# Reading a nanobody interface on a SiaC family protein

The surface our nanobody covers is mostly helical, with a short stretch of loop beside it. It offers several aspartates, some aromatic rings and a scattering of other nonpolar side chains. It belongs to our target, a SiaC family regulatory phosphoprotein domain-containing protein from Bacteroidota.

Target sequence: MSPYVVQGTGETPGVVLDKEVGRFEFTGKSLPEDAKEFYGPILAWFDEYSTATNPQTILKMKMDYFNTASSKMLLEVFERIKTLHEAGSKVVIEWHYHEDDEDMYDAGQDYSDMIGVPFEFVSHQQAMA

Starting nanobody: AVQLQASGGGFVQPGGSLRLSCAASGFSIYIQKMGWFRQAPGKEREFVSAISARGGRTYYADSVKGRFTISRDNSKNTVYLQMNSLRAEDTATYYCAAVTLGRSFDRGEAYWGQGTQVTVSS

Predicted structure:
């Protein structure tokens, strides 16, 4: 299946979904004007992917910010990961956060509680003050 | 209409207890962090307590830790604050607030409710 790749902007995340190389990654900020329009193709990609998955899927979440509409759409993305897990695929959601961002850490914990698939939490130091 | 309505305030003697409720309407709180703040006359609004969207993590200001307990019932779209061993210093208008996951209450994206008055006096 073809990869889904979009460049990040100041208002939308960078997204890489590539079955062949095994890369599944979100980066940056998410405040799209129409969250359903932005995330719709991503959900459709995962729906197609679910018919012939890799042995393992590691979804890397490297978000700096997301608004309320995006938080709801991200839950739907994670529900697709849960579906893969329930079908027998090995899954991990890697939740990346800056070590001083307790709110982002807590958001990852809330998603982990809601979804119930393995989460791995990856803290990052700010390189400079 | 999006609303957060705090209730359950009143007059109580020192050492007494009150239970505040905050009911949301026009949106669901299940994906939002909820918090309680208070403001005494002539003072700045201060943090009291917060609870994660699923209720697994709670946070308290040092001044209320061990006396107040925050909880939530997402099926009733409501958050609660149980206040025990009340002191005169707890006298304030209490407000509830909701904010998106990964955000803080002071970044301007929080919904703020109307307050309920708590008065602790002998």
């Amino acid at each position: 299946m073809s990869p889904y790749v979009v460049q990040g902007t100041g208002e939308t995340p960078g997204v890489v979904l590539d079955k062949e190389v095994g890369r599944f990654e979100f980066t940056g900020k998410s405040l799209p004007e129409d969250a359903k329009e932005f995330y719709g193709p991503i959900l459709a990609w995962f729906d197609e992917y679910s018919t012939a998955t890799n042995p393992q899927t590691i979804l890397k979440m490297k978000m700096d910010y997301f608004n309320t509409a995006s938080s709801k759409m991200l839950l739907e993305v994670f529900e697709r990961i849960k579906t893969l897990h329930e079908a027998g695929s090995k899954v991990v959601i890697e939740w990346h956060y800056h070590e001083d961002d307790e709110d982002m850490y807590d958001a990852g914990q809330d998603y982990s509680d809601m979804i119930g698939v393995p989460f791995e939490f990856v803290s990052h130091q700010q390189a400079m003050a | 209409a999006v609303q957060l309505q705090a209730s359950g305030g009143g007059f109580v003697q020192p050492g007494g207890s009150l239970r505040l409720s905050c009911a949301a309407s026009g949106f669901s709180i299940y994906i939002q962090k909820m918090g309680w703040f208070r403001q005494a006359p002539g003072k700045e609004r201060e943090f009291v307590s917060a609870i994660s969207a699923r209720g697994g993590r709670t946070y308290y200001a040092d001044s209320v830790k061990g006396r107040f307990t925050i909880s939530r019932d997402n099926s009733k779209n409501t958050v609660y604050l149980q206040m025990n061993s009340l002191r005169a210093e707890d006298t304030a208008t209490y407000y509830c607030a909701a904010v998106t996951l990964g955000r803080s209450f002071d970044r301007g994206e929080a919904y703020w409710g109307q307050g309920t008055q708590v008065t602790v006096s002998s």

None of these binders has been made or tested, so every structure and binding effect is a prediction. Residues are numbered sequentially along each chain, not by an antibody scheme. Each candidate carries one swap in a binding loop (CDR1, CDR2 or CDR3) and is compared with the parent, the best design so far.

## 1. Leucine 101 to tyrosine

The binder's Leu101, in CDR3, rests against target Phe66, Ala107, Asp110 and Tyr111. Is predicted binding gained or reduced with tyrosine here?

Reduced, so we keep the parent. The candidate has no reliable bound structure to inspect, but the ring may be too large for this largely nonpolar site.

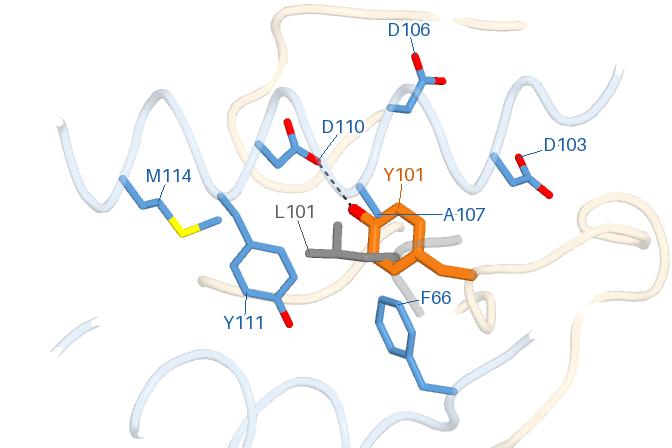
Leucine 101 to tyrosine, with the old side chain gray, the new one orange and target residues, including Phe66, Ala107 and Tyr111, blue. Only one of the repeated predictions is pictured each time, with dashes for its possible hydrogen bonds; the text counts only contacts that most of the models share.

## 2. Threonine 100 to leucine

Next door in CDR3, Thr100 touches target Asn67 and Thr68 and hydrogen-bonds to the latter. Should leucine be avoided here?

Yes, predicted binding drops, and threonine stays. The new contacts are uncertain, though leucine has no hydroxyl, and giving up that group for extra bulk is a plausible cost.

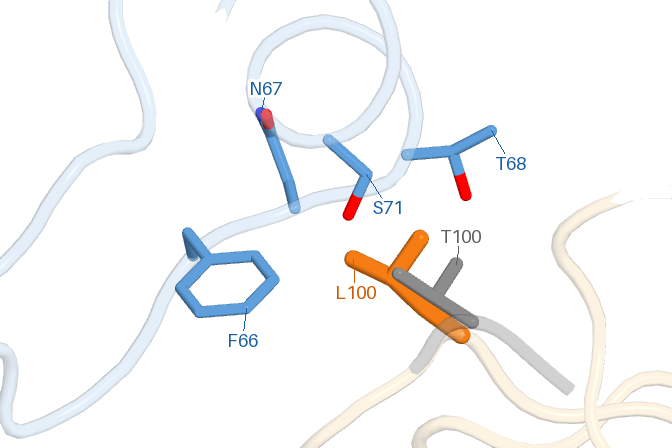
Threonine 100 to leucine, beside target Phe66, Asn67 and Thr68.

## 3. Arginine 57 to histidine

In CDR2, Arg57 forms salt bridges with target Asp106, Asp110 and Asp113, hydrogen-bonds to the backbone of Asp106 and lies against Gln109. Say we put histidine there: gain, loss or no real change?

A predicted loss, and the parent stands. This candidate cannot be placed with confidence. Histidine is shorter and mostly uncharged, so it probably cannot serve the acidic cluster as arginine does.

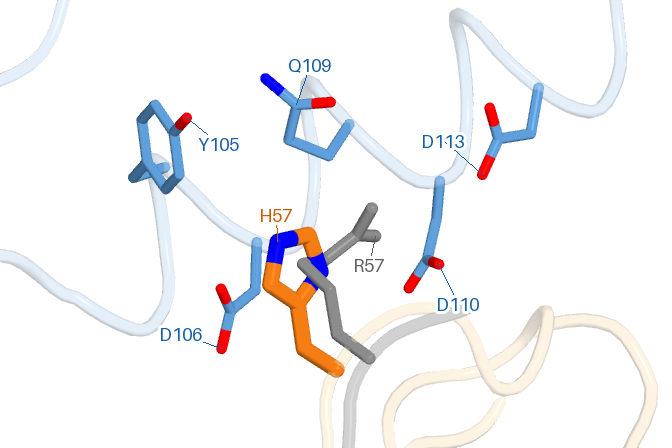
Arginine 57 to histidine, with target Asp106, Asp110 and Asp113.

## 4. Leucine 101 to aspartate

Return to the binder's Leu101, among target Phe66, Ala107, Asp110 and Tyr111. Which word fits the aspartate candidate's predicted binding, stronger or weaker?

Weaker, so we set it aside. No dependable complex emerges, but burying a negative charge among nonpolar groups, close to target Asp110, is likely to be costly.

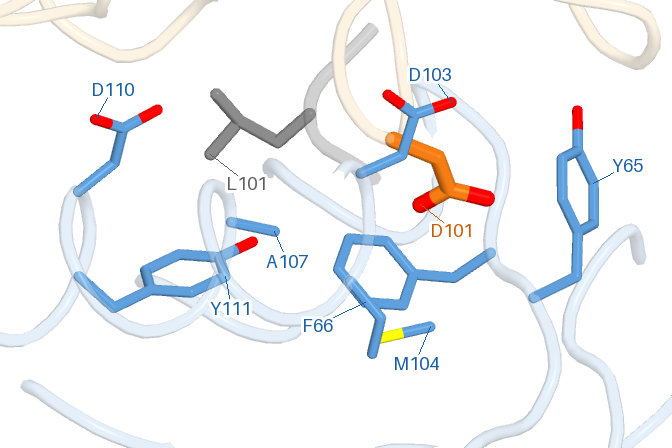
Leucine 101 to aspartate, with target Phe66, Ala107, Asp110 and Tyr111.

## 5. Isoleucine 31 to valine

In CDR1, Ile31 lies on a target helix at Ser71, Lys72 and Leu75. Is the valine candidate predicted to bind more strongly?

No, it appears to bind more weakly, and the parent remains. Its placement is unresolved. Valine is one carbon smaller and may fill the space against the helix less well.

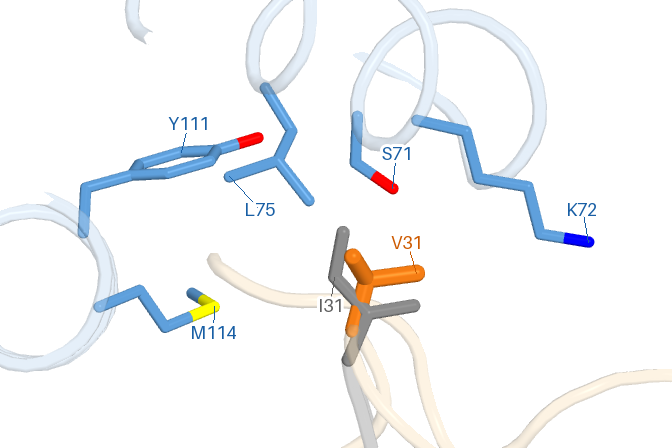
Isoleucine 31 to valine, near target Ser71, Lys72 and Leu75.

## 6. Glycine 102 to valine

Gly102 of CDR3 only grazes target Asp103, Met104 and Ala107. How does a swap to valine alter the interaction?

The predicted interaction is diminished, so glycine stays. Without a trustworthy structure, we can only infer that a side chain crowds this spot or that the loop needs glycine's backbone freedom.

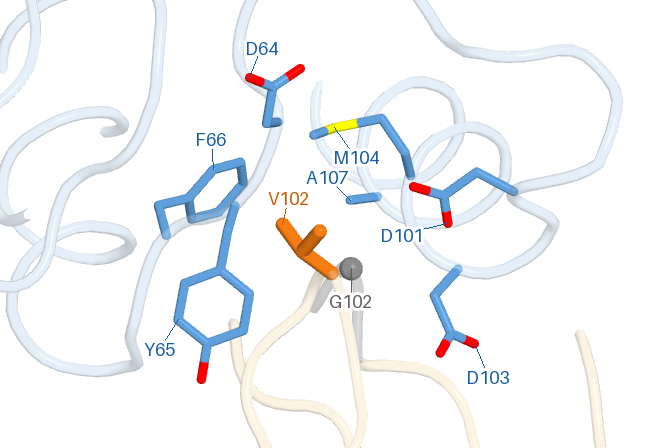
Glycine 102 to valine, with target Asp103, Met104 and Ala107.

## 7. Tyrosine 30 to leucine

Tyr30 of CDR1 leans on target Leu75. Is binding gained or reduced with leucine in its place?

Reduced, by prediction, and we keep tyrosine. The bound arrangement is unclear, but the broad ring may cover target Leu75 in a way the smaller side chain cannot.

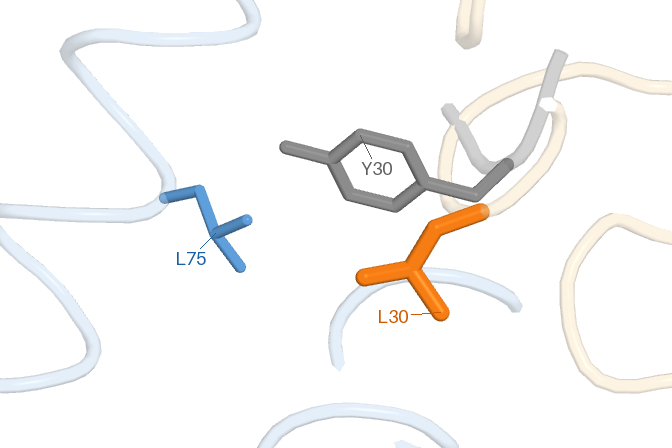
Tyrosine 30 to leucine, beside target Leu75.

## 8. Serine 52 to alanine

Ser52 of CDR2 makes only slight contact with target Asp110. Should we avoid alanine here?

Yes, computed binding falls, and serine stays. The candidate has no convincing placement, and so faint a contact does not explain the loss. Perhaps the hydroxyl supports the loop's shape.

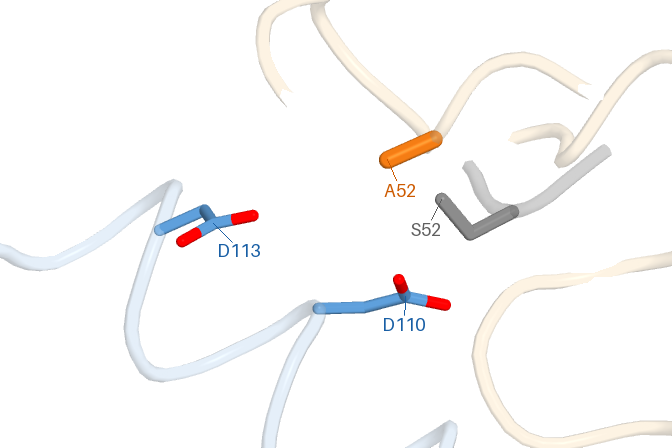
Serine 52 to alanine, near target Asp110 and Asp113.

## 9. Threonine 100 to aspartate

Recall that the binder's Thr100 touches target Asn67 and hydrogen-bonds to Thr68. Say we build in aspartate: gain, loss or no real change?

A predicted loss, leaving the parent in place. No new contacts can be assigned reliably. Since nonpolar leucine and charged aspartate both fall short, the site seems to prefer a compact, neutral side chain with a hydroxyl.

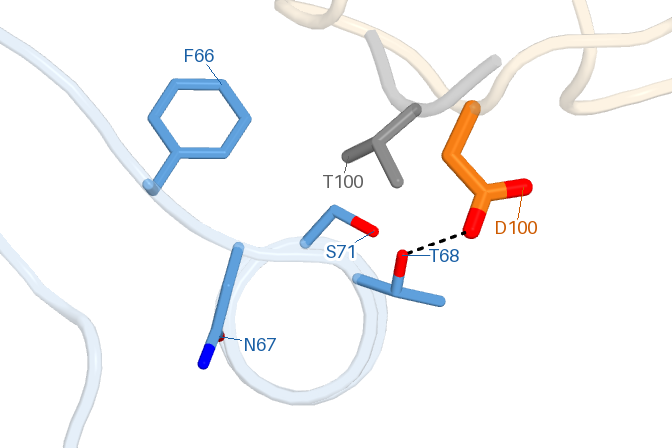
Threonine 100 to aspartate, with target Asn67, Thr68 and Ser71.

## 10. Isoleucine 31 to leucine

The binder's Ile31 touches target Ser71, Lys72 and Leu75, and leucine has the same atoms, branched differently. Pick the word for this candidate's binding: stronger or weaker?

Far stronger, the prediction says, and it becomes the parent. Leu31 meets target Lys72 and Met114, while binder Thr100 loses touch with target Asn67 and binder Leu101 with target Asp110. Isoleucine and valine both branch next to the backbone. Leucine branches farther out, which may help it span the gap between the target's helices.

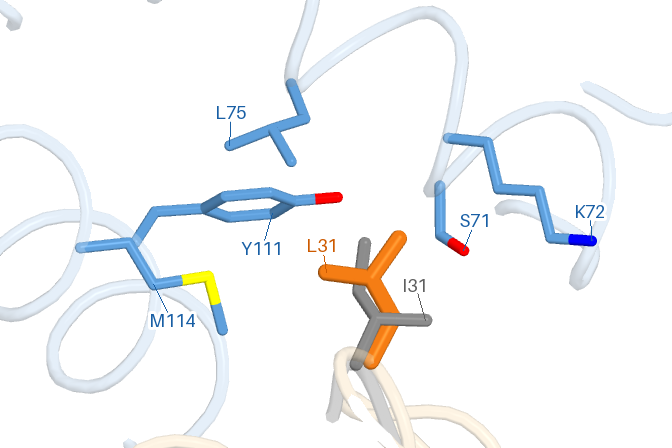
Isoleucine 31 to leucine, with target Lys72, Leu75 and Met114.

## 11. Serine 104 to tyrosine

In this parent, Ser104 of CDR3 just brushes target Asp103. Is the tyrosine candidate predicted to bind more strongly?

No, it appears to bind far more weakly, and we keep serine. No credible complex results, and the old contact hardly explains so large a loss. The ring may crowd the target or distort CDR3.

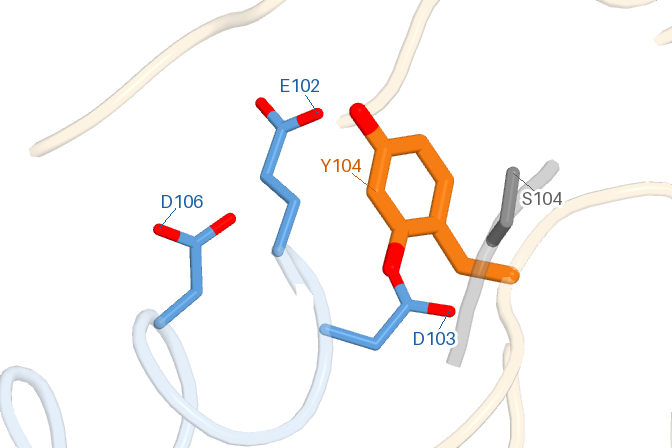
Serine 104 to tyrosine, near target Glu102, Asp103 and Asp106.

## 12. Arginine 54 to serine

Arg54 of CDR2 lies against target Asp113 and Met114. What does serine do to the interaction?

The modelled interaction is enhanced, and we carry the swap forward. Ser54 keeps both contacts and hydrogen-bonds to target Asp110 and Asp113, with a backbone hydrogen bond to Asp110 as well. Binder Leu101 loses contact with target Phe66.

Arginine makes no salt bridge here despite the nearby acids. A short hydrogen-bond donor probably suits their geometry better than a long, charged one.

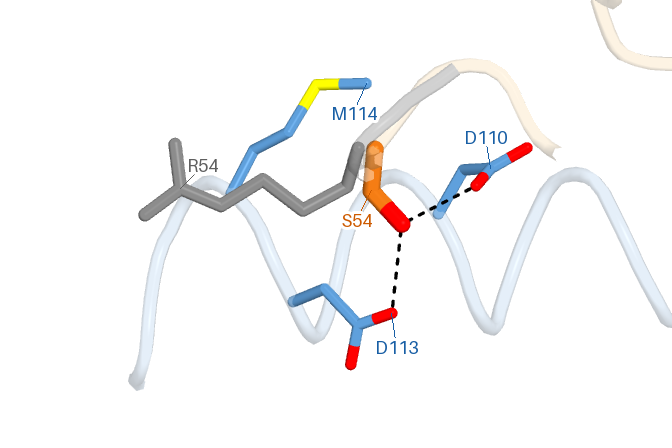
Arginine 54 to serine, with target Asp110, Asp113 and Met114.

## 13. Leucine 101 to isoleucine

The binder's Leu101 now touches target Ala107, Asp110 and Tyr111. Is predicted binding gained or reduced with isoleucine?

Gained, giving us a new parent. Ile101 holds those contacts and reaches target Phe66 again, although binder Glu109 loses its hydrogen bond to target Tyr65. Set beside tyrosine and aspartate, this suggests a site that suits a medium-sized aliphatic side chain, with branching tuning the fit.

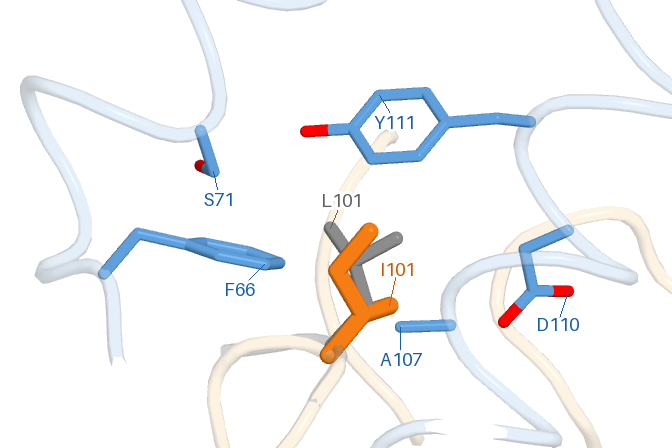
Leucine 101 to isoleucine, with target Phe66, Ala107, Asp110 and Tyr111.

## 14. Serine 52 to tyrosine

The binder's Ser52 still sits at the edge of contact with target Asp110. Should tyrosine be avoided here?

Yes, predicted binding drops sharply, and the parent stands. Tyr52 hydrogen-bonds to target Asp106 and presses on Asp106 and Asp110, and binder Glu109 regains its bond to target Tyr65. But binder Leu31, Ala53 and Ser54 lose their packing against target Ser71, Asp110 and Met114, respectively.

The ring may win its own contacts by shifting the rest of the interface. With alanine also worse, this position seems to need both small size and a hydroxyl.

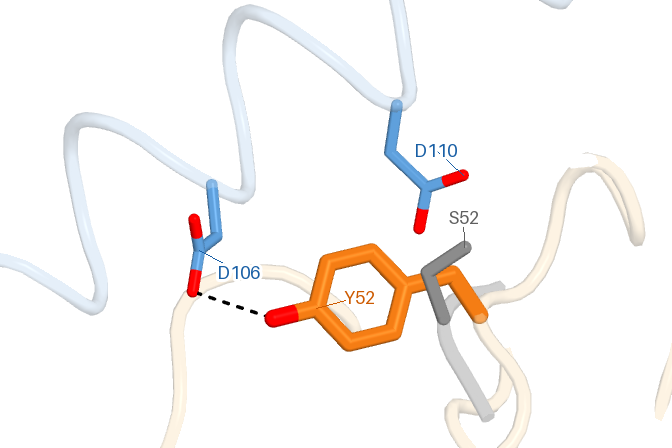
Serine 52 to tyrosine, beside target Asp106 and Asp110.

## 15. Glycine 102 to asparagine

The binder's Gly102 skims target Asp103, Met104 and Ala107. Say we introduce asparagine: gain, loss or no real change?

A large predicted loss, so glycine stays. Asn102 hydrogen-bonds to the backbone of target Phe66 and touches Phe66 and Met104, contacts that do not explain the result. As with valine, crowding or backbone strain is a plausible cause.

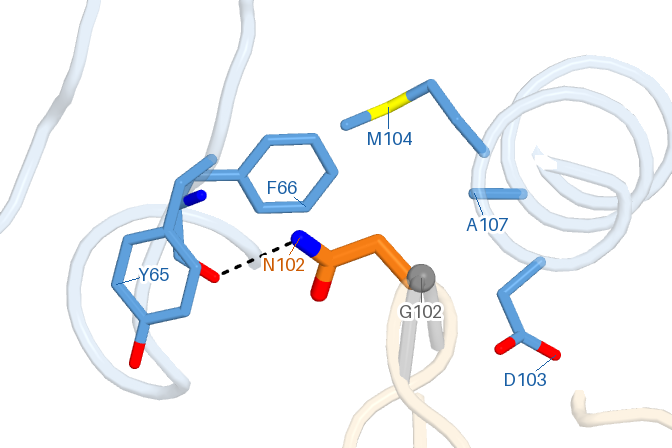
Glycine 102 to asparagine, with target Phe66, Asp103 and Met104.

## What this target wants from a binder

The best design combines isoleucine 31 to leucine, arginine 54 to serine and leucine 101 to isoleucine. It is predicted to bind far better than the start, with a confidently modelled interface.

Final sequence: AVQLQASGGGFVQPGGSLRLSCAASGFSIYLQKMGWFRQAPGKEREFVSAISASGGRTYYADSVKGRFTISRDNSKNTVYLQMNSLRAEDTATYYCAAVTIGRSFDRGEAYWGQGTQVTVSS

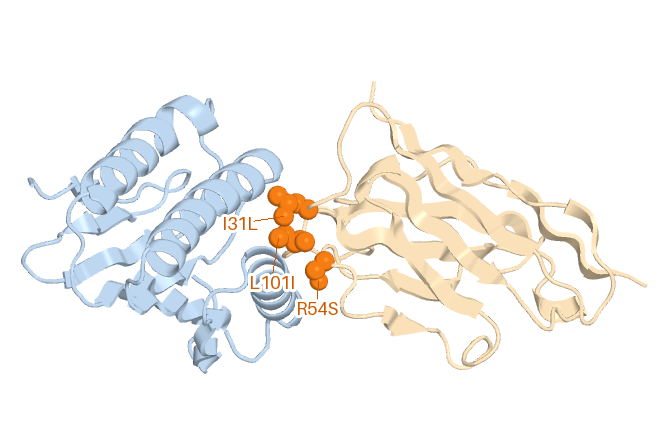
The whole final complex, with the target pale blue, the binder pale orange and side chains that differ from the start as orange spheres.

For packing, the predictions favor closely fitted hydrophobic side chains: binder Ile101 against target Phe66, Ala107 and Tyr111, binder Leu31 against target Ser71, Lys72 and Met114, and the ring of binder Tyr30 on target Leu75.

At target Asp106, Asp110 and Asp113, they favor a long, positive arginine at binder position 57 and a short, hydrogen-bonding serine at 54. Binder Thr100 supplies a hydrogen bond to target Thr68. The binder's Lys33, Ala53 and Arg103 also engage target Asp103, Asp110 and Tyr65, respectively, though no candidate varies them.

Within the binder, the predictions favor keeping Gly102, Ser52 and Ser104. They argue against tyrosine at 52, 101 or 104, aspartate at 100 or 101, leucine at 30 or 100, valine at 31 and histidine at 57. Throughout, they appear to reward a side chain that fits its space over one that merely adds contacts.